Designing a nanobody against a gamma-butyrobetaine hydroxylase-like domain

The target is a gamma-butyrobetaine hydroxylase-like N-terminal domain-containing protein from Burkholderiales genera incertae sedis: MPSPTPRTDWPQAIVLHKLSRVLELTYADGNQYLLPFELMRVFSPSAEVRGHGPGQETLQTGKRLVEIDSVMQVGNYAIQPHFSDGHDSGIYSWDYLHFLGQNQESLWADYLNRLQAAGADRDAPMPEATSNAHHCSSH

The starting nanobody, numbered sequentially along its chain: QVQLQESGGGLVQAGGSLRLSCAASGNLSNYLEMGWYRQAPGKEREFVAGIMVRGTLYADSVKGRFTISRDNAKNTVYLQMNSLKPEDTAVYYCAAQRFGSSPLYWGQGTQVTVSS

Here is the predicted structure of the unmutated complex.
């Protein structure tokens, strides 16, 4: 197996900047992205946010001040942030982090368009409907 | 431990300028990120500006009017505030972080009052 060139689509470094509320990603090709915590939270890859198919996404609001309290590495392929609002079910693969970095501006524009189309307030608290993602019978 | 001491707050007329300073001391790392938050009465503390190794960040409400800078030899950060508005009235807090995962350290705050 030749390995002459490092992967340019996997991060070489990940740094959490709590003061500025951004995650810094650095790549072998010299690219660097600063991902706002809010962007990461509203585009979380978790089922709670993404739903089960296209068009099933739950519009996230009230996340402007969200923090990331900690980040756990998952295997050799992802991170799992713990957000200050309790959201920790998102598994951000290296490919997904790269996608967020490359598409940050267009994703943010899409989010703002989704807010406008829904007549939603970016700063409004979330409705409580998000708790219905799981139903379990007791034994 | 990181200690932060702000100075330079005061009363200023709208359209005027102030320069805030924040000196860091204590158990500092080779790398220290620093920045400014502010809190107006009845509002949550909000980010104003930050300075990292690779650049600066500003809240949209202050872009073009405020400039953050640092003197690495003195471990001091400055906030030059121009074209001040009454809406900039707040207690301004210096903040610092030694590592990406370390806790934030806060100063005591300095009052900025902008009169019309």
């Amino acid at each position: 197996m030749p390995s002459p060139t490092p992967r340019t689509d996997w991060p070489q470094a990940i740094v959490l900047h709590k003061l500025s509320r951004v995650l810094e990603l650095t790549y072998a090709d010299g690219n660097q992205y600063l991902l706002p915590f809010e962007l990461m939270r509203v585009f979380s890859p978790s089922a709670e946010v993404r739903g089960h198919g296209p068009g099933q996404e739950t519009l996230q609001t009230g996340k402007r001040l969200v923090e990331i309290d900690s980040v756990m590495q998952v295997g050799n392929y992802a991170i799992q942030p713990h957000f200050s609002d309790g959201h920790d079910s998102g598994i951000y693969s290296w490919d997904y982090l790269h996608f967020l970095g490359q598409n940050q501006e267009s994703l943010w524009a899409d989010y703002l368009n989704r807010l406008q189309a829904a007549g939603a307030d970016r700063d409004a608290p979330m409705p409580e409907a998000t708790s219905n993602a799981h139903h379990c019978s007791s034994h | 431990q990181v200690q932060l001491q702000e100075s330079g707050g005061g009363l200023v007329q709208a359209g005027g300028s102030l320069r805030l300073s924040c000196a860091a001391s204590g158990n500092l790392s080779n790398y220290l990120e620093m920045g400014w938050y502010r809190q107006a009465p009845g509002k949550e503390r909000e980010f104003v500006a930050g300075i990292m190794v690779r650049g600066t960040l500003y809240a949209d409400s202050v872009k073009g009017r405020f400039t953050i800078s640092r003197d690495n030899a003195k471990n001091t950060v400055y906030l030059q505030m121009n074209s001040l508005k009454p809406e900039d009235t707040a207690v301004y807090y210096c903040a610092a972080q030694r590592f990406g995962s370390s806790p934030l350290y806060w100063g005591q705050g300095t009052q900025v009052t902008v009169s019309s």

Every structure and binding effect here is predicted from modelled interfaces, not measured.

1. Problem: After A95D in CDR3, how well does this binder bind? Solution: Probably less well than before. The swap replaces a small nonpolar side chain with a charged one. Neither version docks convincingly, so contacts cannot explain the drop. The starting design remains the incumbent.

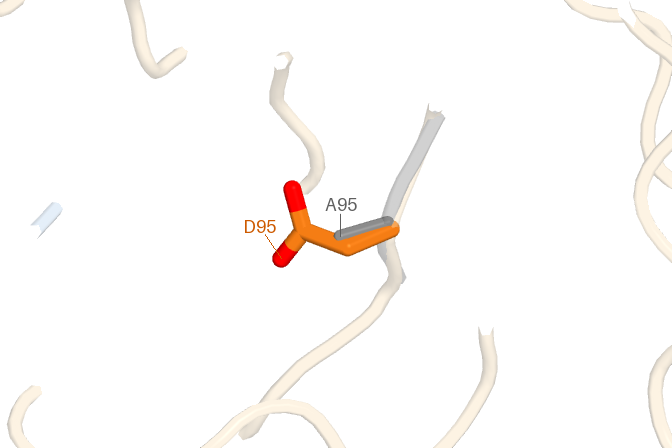
A95D with the old binder laid onto the new pose, in the close-up colours of gray for old side chains, orange for new and blue for the target, which here is too distant to draw. Here and below, any dashes link polar atoms that lie close in one sampled model; the discussion ignores those that don't recur across predictions.

2. Problem: How does E33P in CDR1 alter the interaction with the target? Solution: The predicted interaction is diminished. Proline removes a carboxylate and restricts the backbone, but without a reliable pose for either version, the cause is unclear. The binder keeps E33.

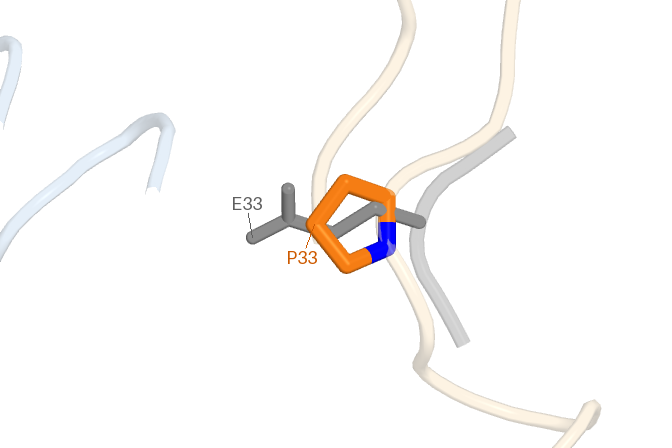
E33P, with the old binder laid onto the new pose and no target residue near enough to show.

3. Problem: S101L/L104K in CDR3: keep or toss, binding-wise? Solution: Toss; modelled binding worsens. The loop gains a leucine in one place and trades one for a positive charge in another. Docking remains uncertain, and neither swap can be singled out.

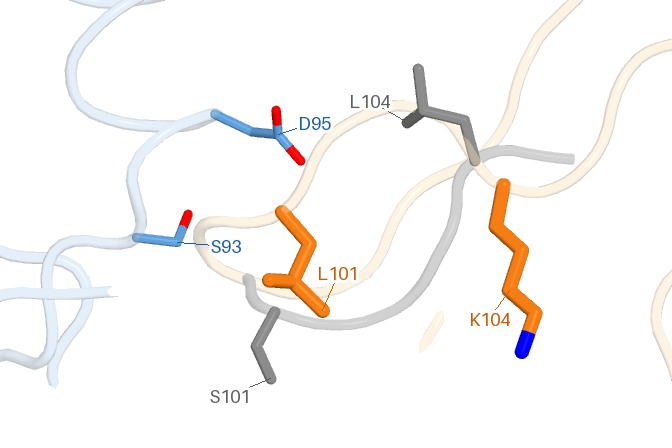
S101L/L104K near target S93 and D95, with the old binder laid onto the new pose.

4. Problem: Is G35K/A96R a gain-of-affinity pair? Solution: No, it reduces predicted affinity. Two tiny residues, in CDR1 and CDR3 respectively, become long and positively charged. There is still no trustworthy pose to interpret, and the incumbent stays.

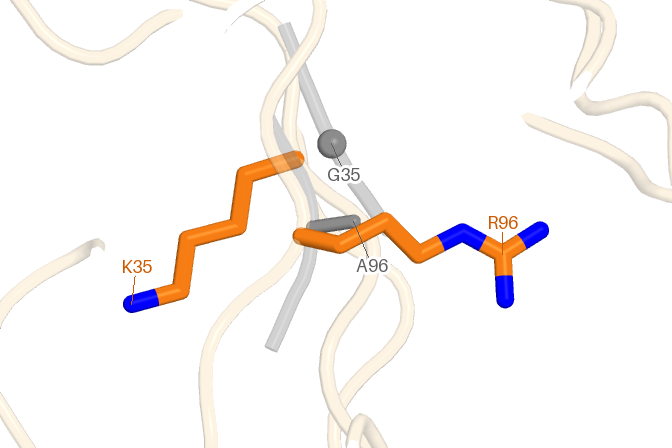
G35K/A96R, with the old binder laid onto the new pose and the target out of range.

5. Problem: How well does the binder bind after L57S in CDR2? Solution: Probably far better than before. A credible pose appears, with the new serine just grazing S20 in a target loop. So light a touch hardly explains the gain; perhaps the bulkier leucine obstructs this docking arrangement. L57S becomes the incumbent.

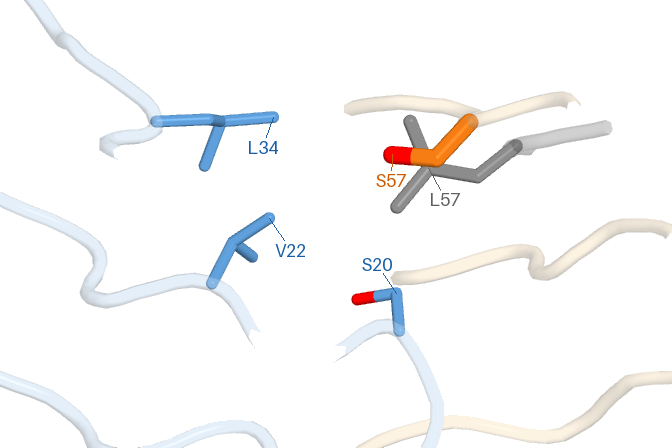
L57S with target S20, V22 and L34.

6. Problem: What does L32D/R54K do to the interaction? Solution: It is predicted to be greatly diminished. In the incumbent, L32 in CDR1 rests against V15 and H17 on a target strand, while R54 in CDR2 lies against target Q32. The candidate has no dependable pose. A charge beside valine could be costly, as could losing arginine's broad guanidinium group, but the effects cannot be separated. Both swaps are dropped.

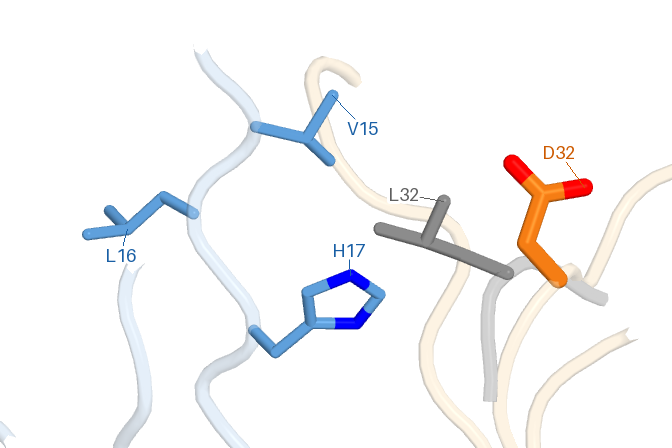
L32D near target V15, L16 and H17, with the candidate laid onto the earlier pose.

7. Problem: Should we keep or toss L32M/L104E? Solution: Toss; computed binding worsens sharply. Binder L32 sits against target V15 and H17, and L104 in CDR3 covers target K18 and L19. With both replaced, the model cannot place the binder reliably. Glutamate might seem a match for the lysine, but it gives up nonpolar surface beside target L19. The methionine may also be responsible.

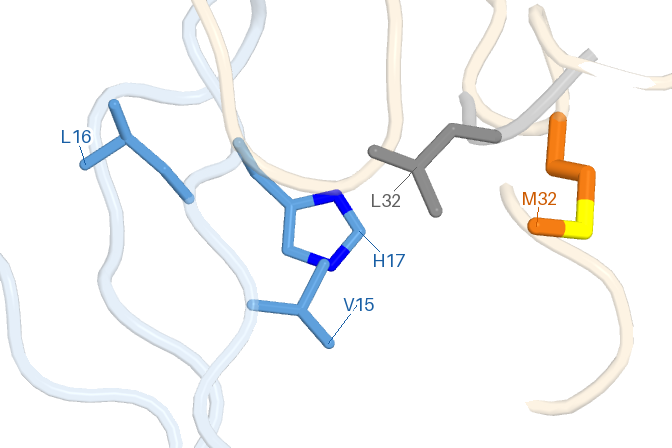
L32M beside target V15, L16 and H17, with the candidate overlaid on the earlier pose.

8. Problem: Is L32A a gain-of-affinity swap? Solution: Yes, predicted affinity improves. Alanine only brushes target V15 and H17, where leucine presses against them. However, binder E33 now packs against H17, and binder R54 gains a backbone hydrogen bond to target Q32. The smaller side chain seems to let other residues settle closer. L32A joins L57S in the incumbent.

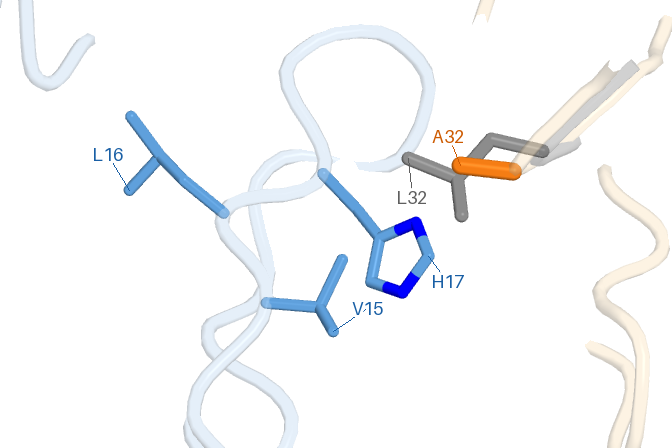
L32A with target V15, L16 and H17.

9. Problem: After A32G, how well does the binder bind? Solution: Probably much less well. The alanine's light contact with target V15 and H17 goes, and so does any convincing pose. Glycine removes the last side-chain carbon and frees the backbone, which may leave CDR1 too loose. Alanine stays.

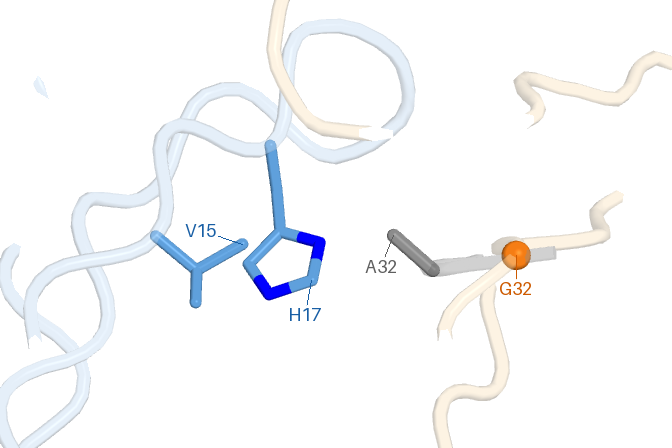
A32G near target V15 and H17, with the candidate placed on the earlier pose.

10. Problem: How does M34I/R98L alter the interaction? Solution: The modelled interaction is enhanced. Binder position 34 in CDR1 skims target L19 as either methionine or isoleucine, and position 98 in CDR3 makes no lasting contact before or after. The gain appears elsewhere, as binder R54 forms a hydrogen bond to the backbone of target G30. That suggests an indirect effect on loop shape, though neither swap can claim it alone. Both enter the incumbent.

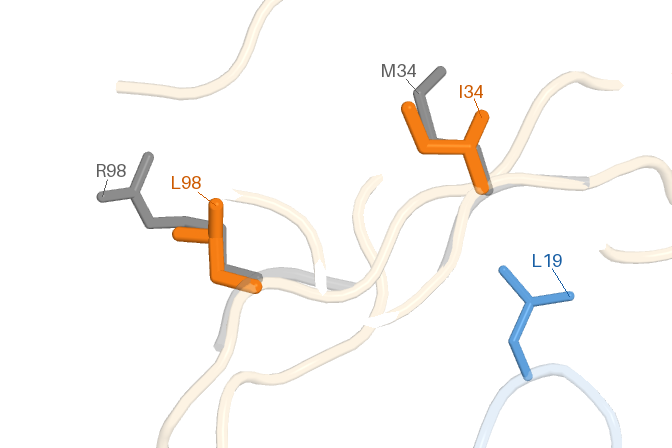
M34I/R98L with target L19.

11. Problem: A32V/S102V: keep or toss? Solution: Toss; predicted binding is far worse. Binder A32 lightly touches target V15 and H17, and S102 in CDR3 lightly touches target K18. With two branched valines in their place, docking becomes uncertain. Crowding at either site is plausible, as is the loss of serine's polar hydroxyl.

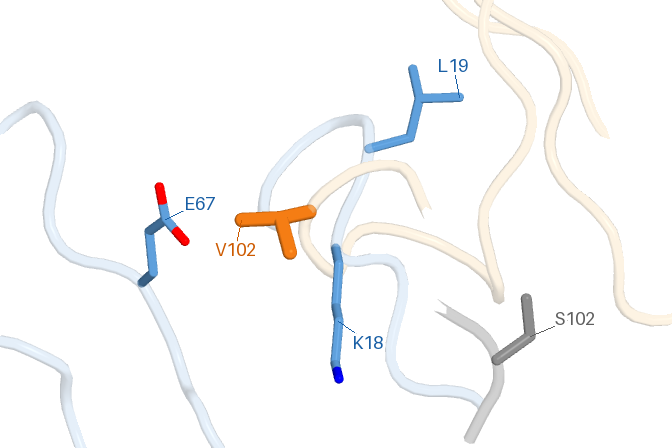
S102V near target K18, L19 and E67, with the candidate laid onto the earlier pose.

12. Problem: Does F99L in CDR3 bring a gain of affinity? Solution: No, predicted affinity is about the same. Neither phenylalanine nor leucine maintains contact with the target, which may be why the aromatic ring is dispensable. The incumbent keeps F99.

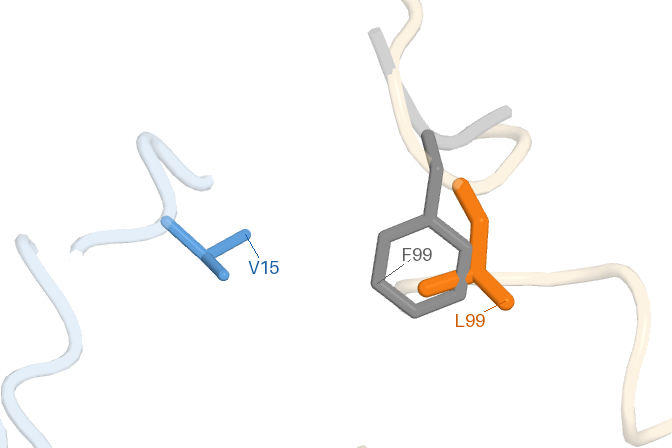
F99L with target V15.

13. Problem: How well does the binder bind after A32L? Solution: Probably far less well. The restored leucine makes fuller contact with target V15 and H17 than alanine does. Yet binder E33 stops packing against H17, and binder R54 loses both its hydrogen bond to the target G30 backbone and its packing against target Q32. Leucine appears to act as a wedge, adding local contact at the expense of the wider fit. The swap is dropped.

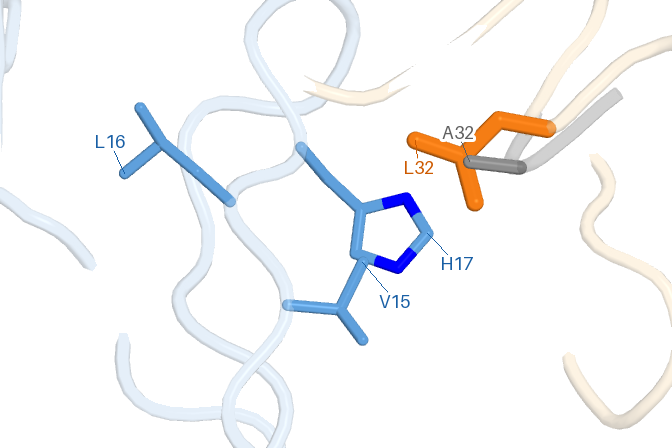
A32L with target V15, L16 and H17.

14. Problem: How does M52L in CDR2 change the interaction? Solution: It is predicted to be diminished. Both side chains lie against target H17 and L34, but the surrounding contacts shift. Binder A32 gains a backbone hydrogen bond to H17. Binder E33 trades its hydrogen bond to H17 for one to the target L19 backbone, and adds packing against target S20. Binder R54 loses its backbone hydrogen bond and packing with target Q32. Flexible, unbranched methionine may suit this spot better, and it stays.

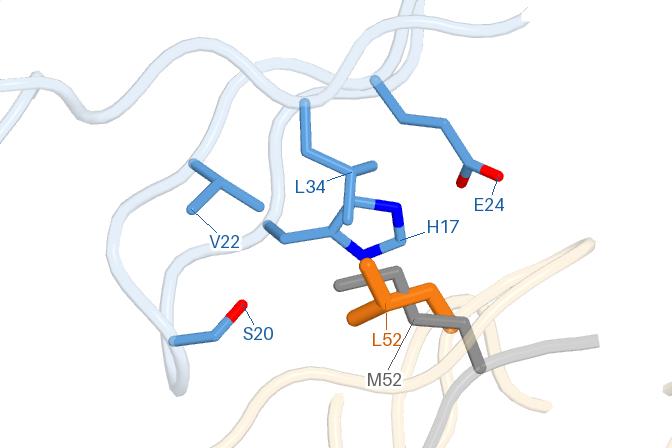
M52L with target H17, S20, V22, E24 and L34.

15. Problem: Binding-wise, do we keep or toss A32P/R54P? Solution: Toss; expected binding falls steeply. In the incumbent, A32 brushes target V15 and H17, while R54 hydrogen-bonds to the target G30 backbone, packs against target Q32 and bonds to it through its own backbone. The candidate finds no reliable pose. Proline lacks both arginine's reach and a backbone NH, though either proline could distort its loop.

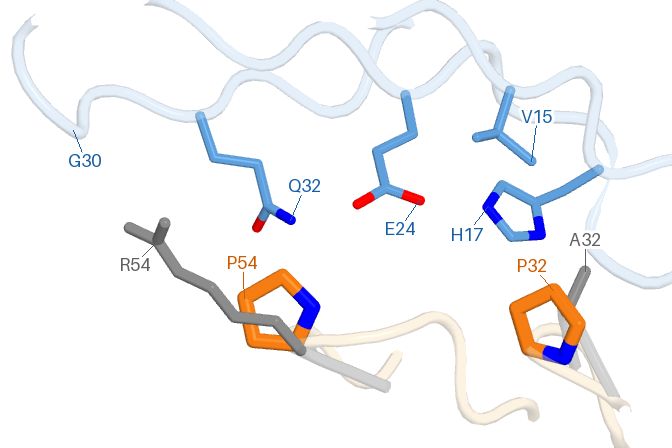
A32P/R54P near target V15, H17, E24, G30 and Q32, with the candidate overlaid on the earlier pose.

16. Problem: Is L104Y a gain-of-affinity swap? Solution: No, it greatly reduces predicted affinity. Tyrosine retains leucine's packing against target K18 and L19 and adds hydrogen bonds to both their backbones. Binder M52 also reaches target V22, while binder Q97 loses its packing against target H17. The larger ring may displace Q97, but the contacts do not explain so large a drop. Leucine stays.

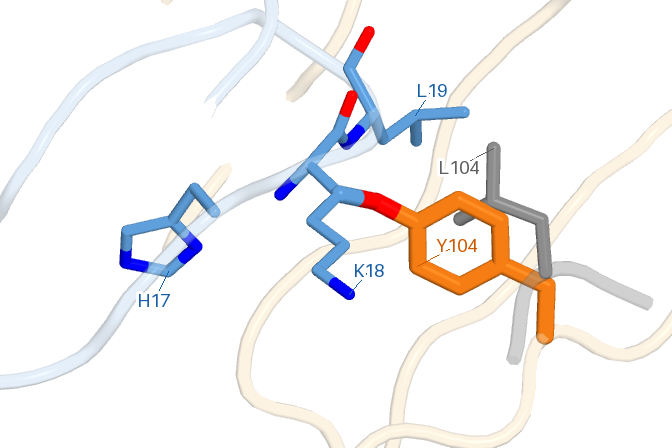
L104Y with target H17, K18 and L19.

The best design is the incumbent from candidate 10, carrying L32A/M34I/L57S/R98L. It has a confidently modelled interface and is predicted to bind far better than the start: QVQLQESGGGLVQAGGSLRLSCAASGNLSNYAEIGWYRQAPGKEREFVAGIMVRGTSYADSVKGRFTISRDNAKNTVYLQMNSLKPEDTAVYYCAAQLFGSSPLYWGQGTQVTVSS

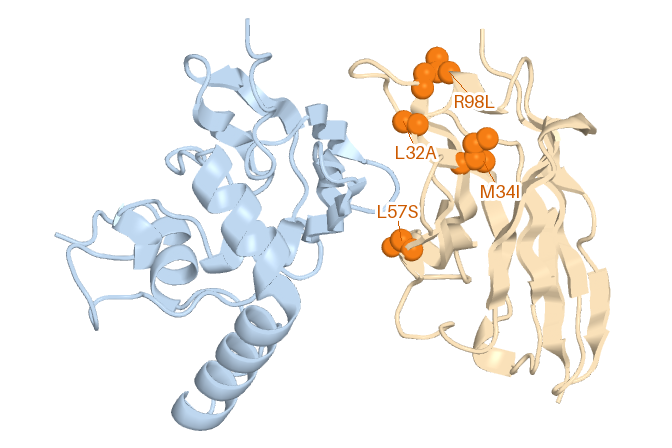
The whole final complex, with the target pale blue, the binder pale orange and side chains that differ from the start as orange spheres.

What does this target want? The predictions favor a binder that surrounds the target's K18–L19–S20 loop and the adjoining H17. Target L19 takes nonpolar and aromatic company from binder A95, L104 and the framework residues Y37 and F47. Polar side chains supply the hydrogen bonds: binder E33 to target H17 and S20, Y37 to the target L19 backbone, and Q97 to the backbones of target L16, K18 and L19. Along the target's strands, the models favor flexible methionine at binder position 52, against target H17 and L34, and a long arginine at 54, reaching target G30 and Q32.

The predictions also favor restraint: alanine at binder position 32 and a small serine at 57. Isoleucine at 34 and leucine at 98 are supported only as a pair, and position 99 accepts phenylalanine or leucine. They argue against glycine or leucine at 32, leucine at 52 and tyrosine at 104. Above all, they disfavor swaps that add contact at one position while loosening the hold of binder E33, R54 or Q97.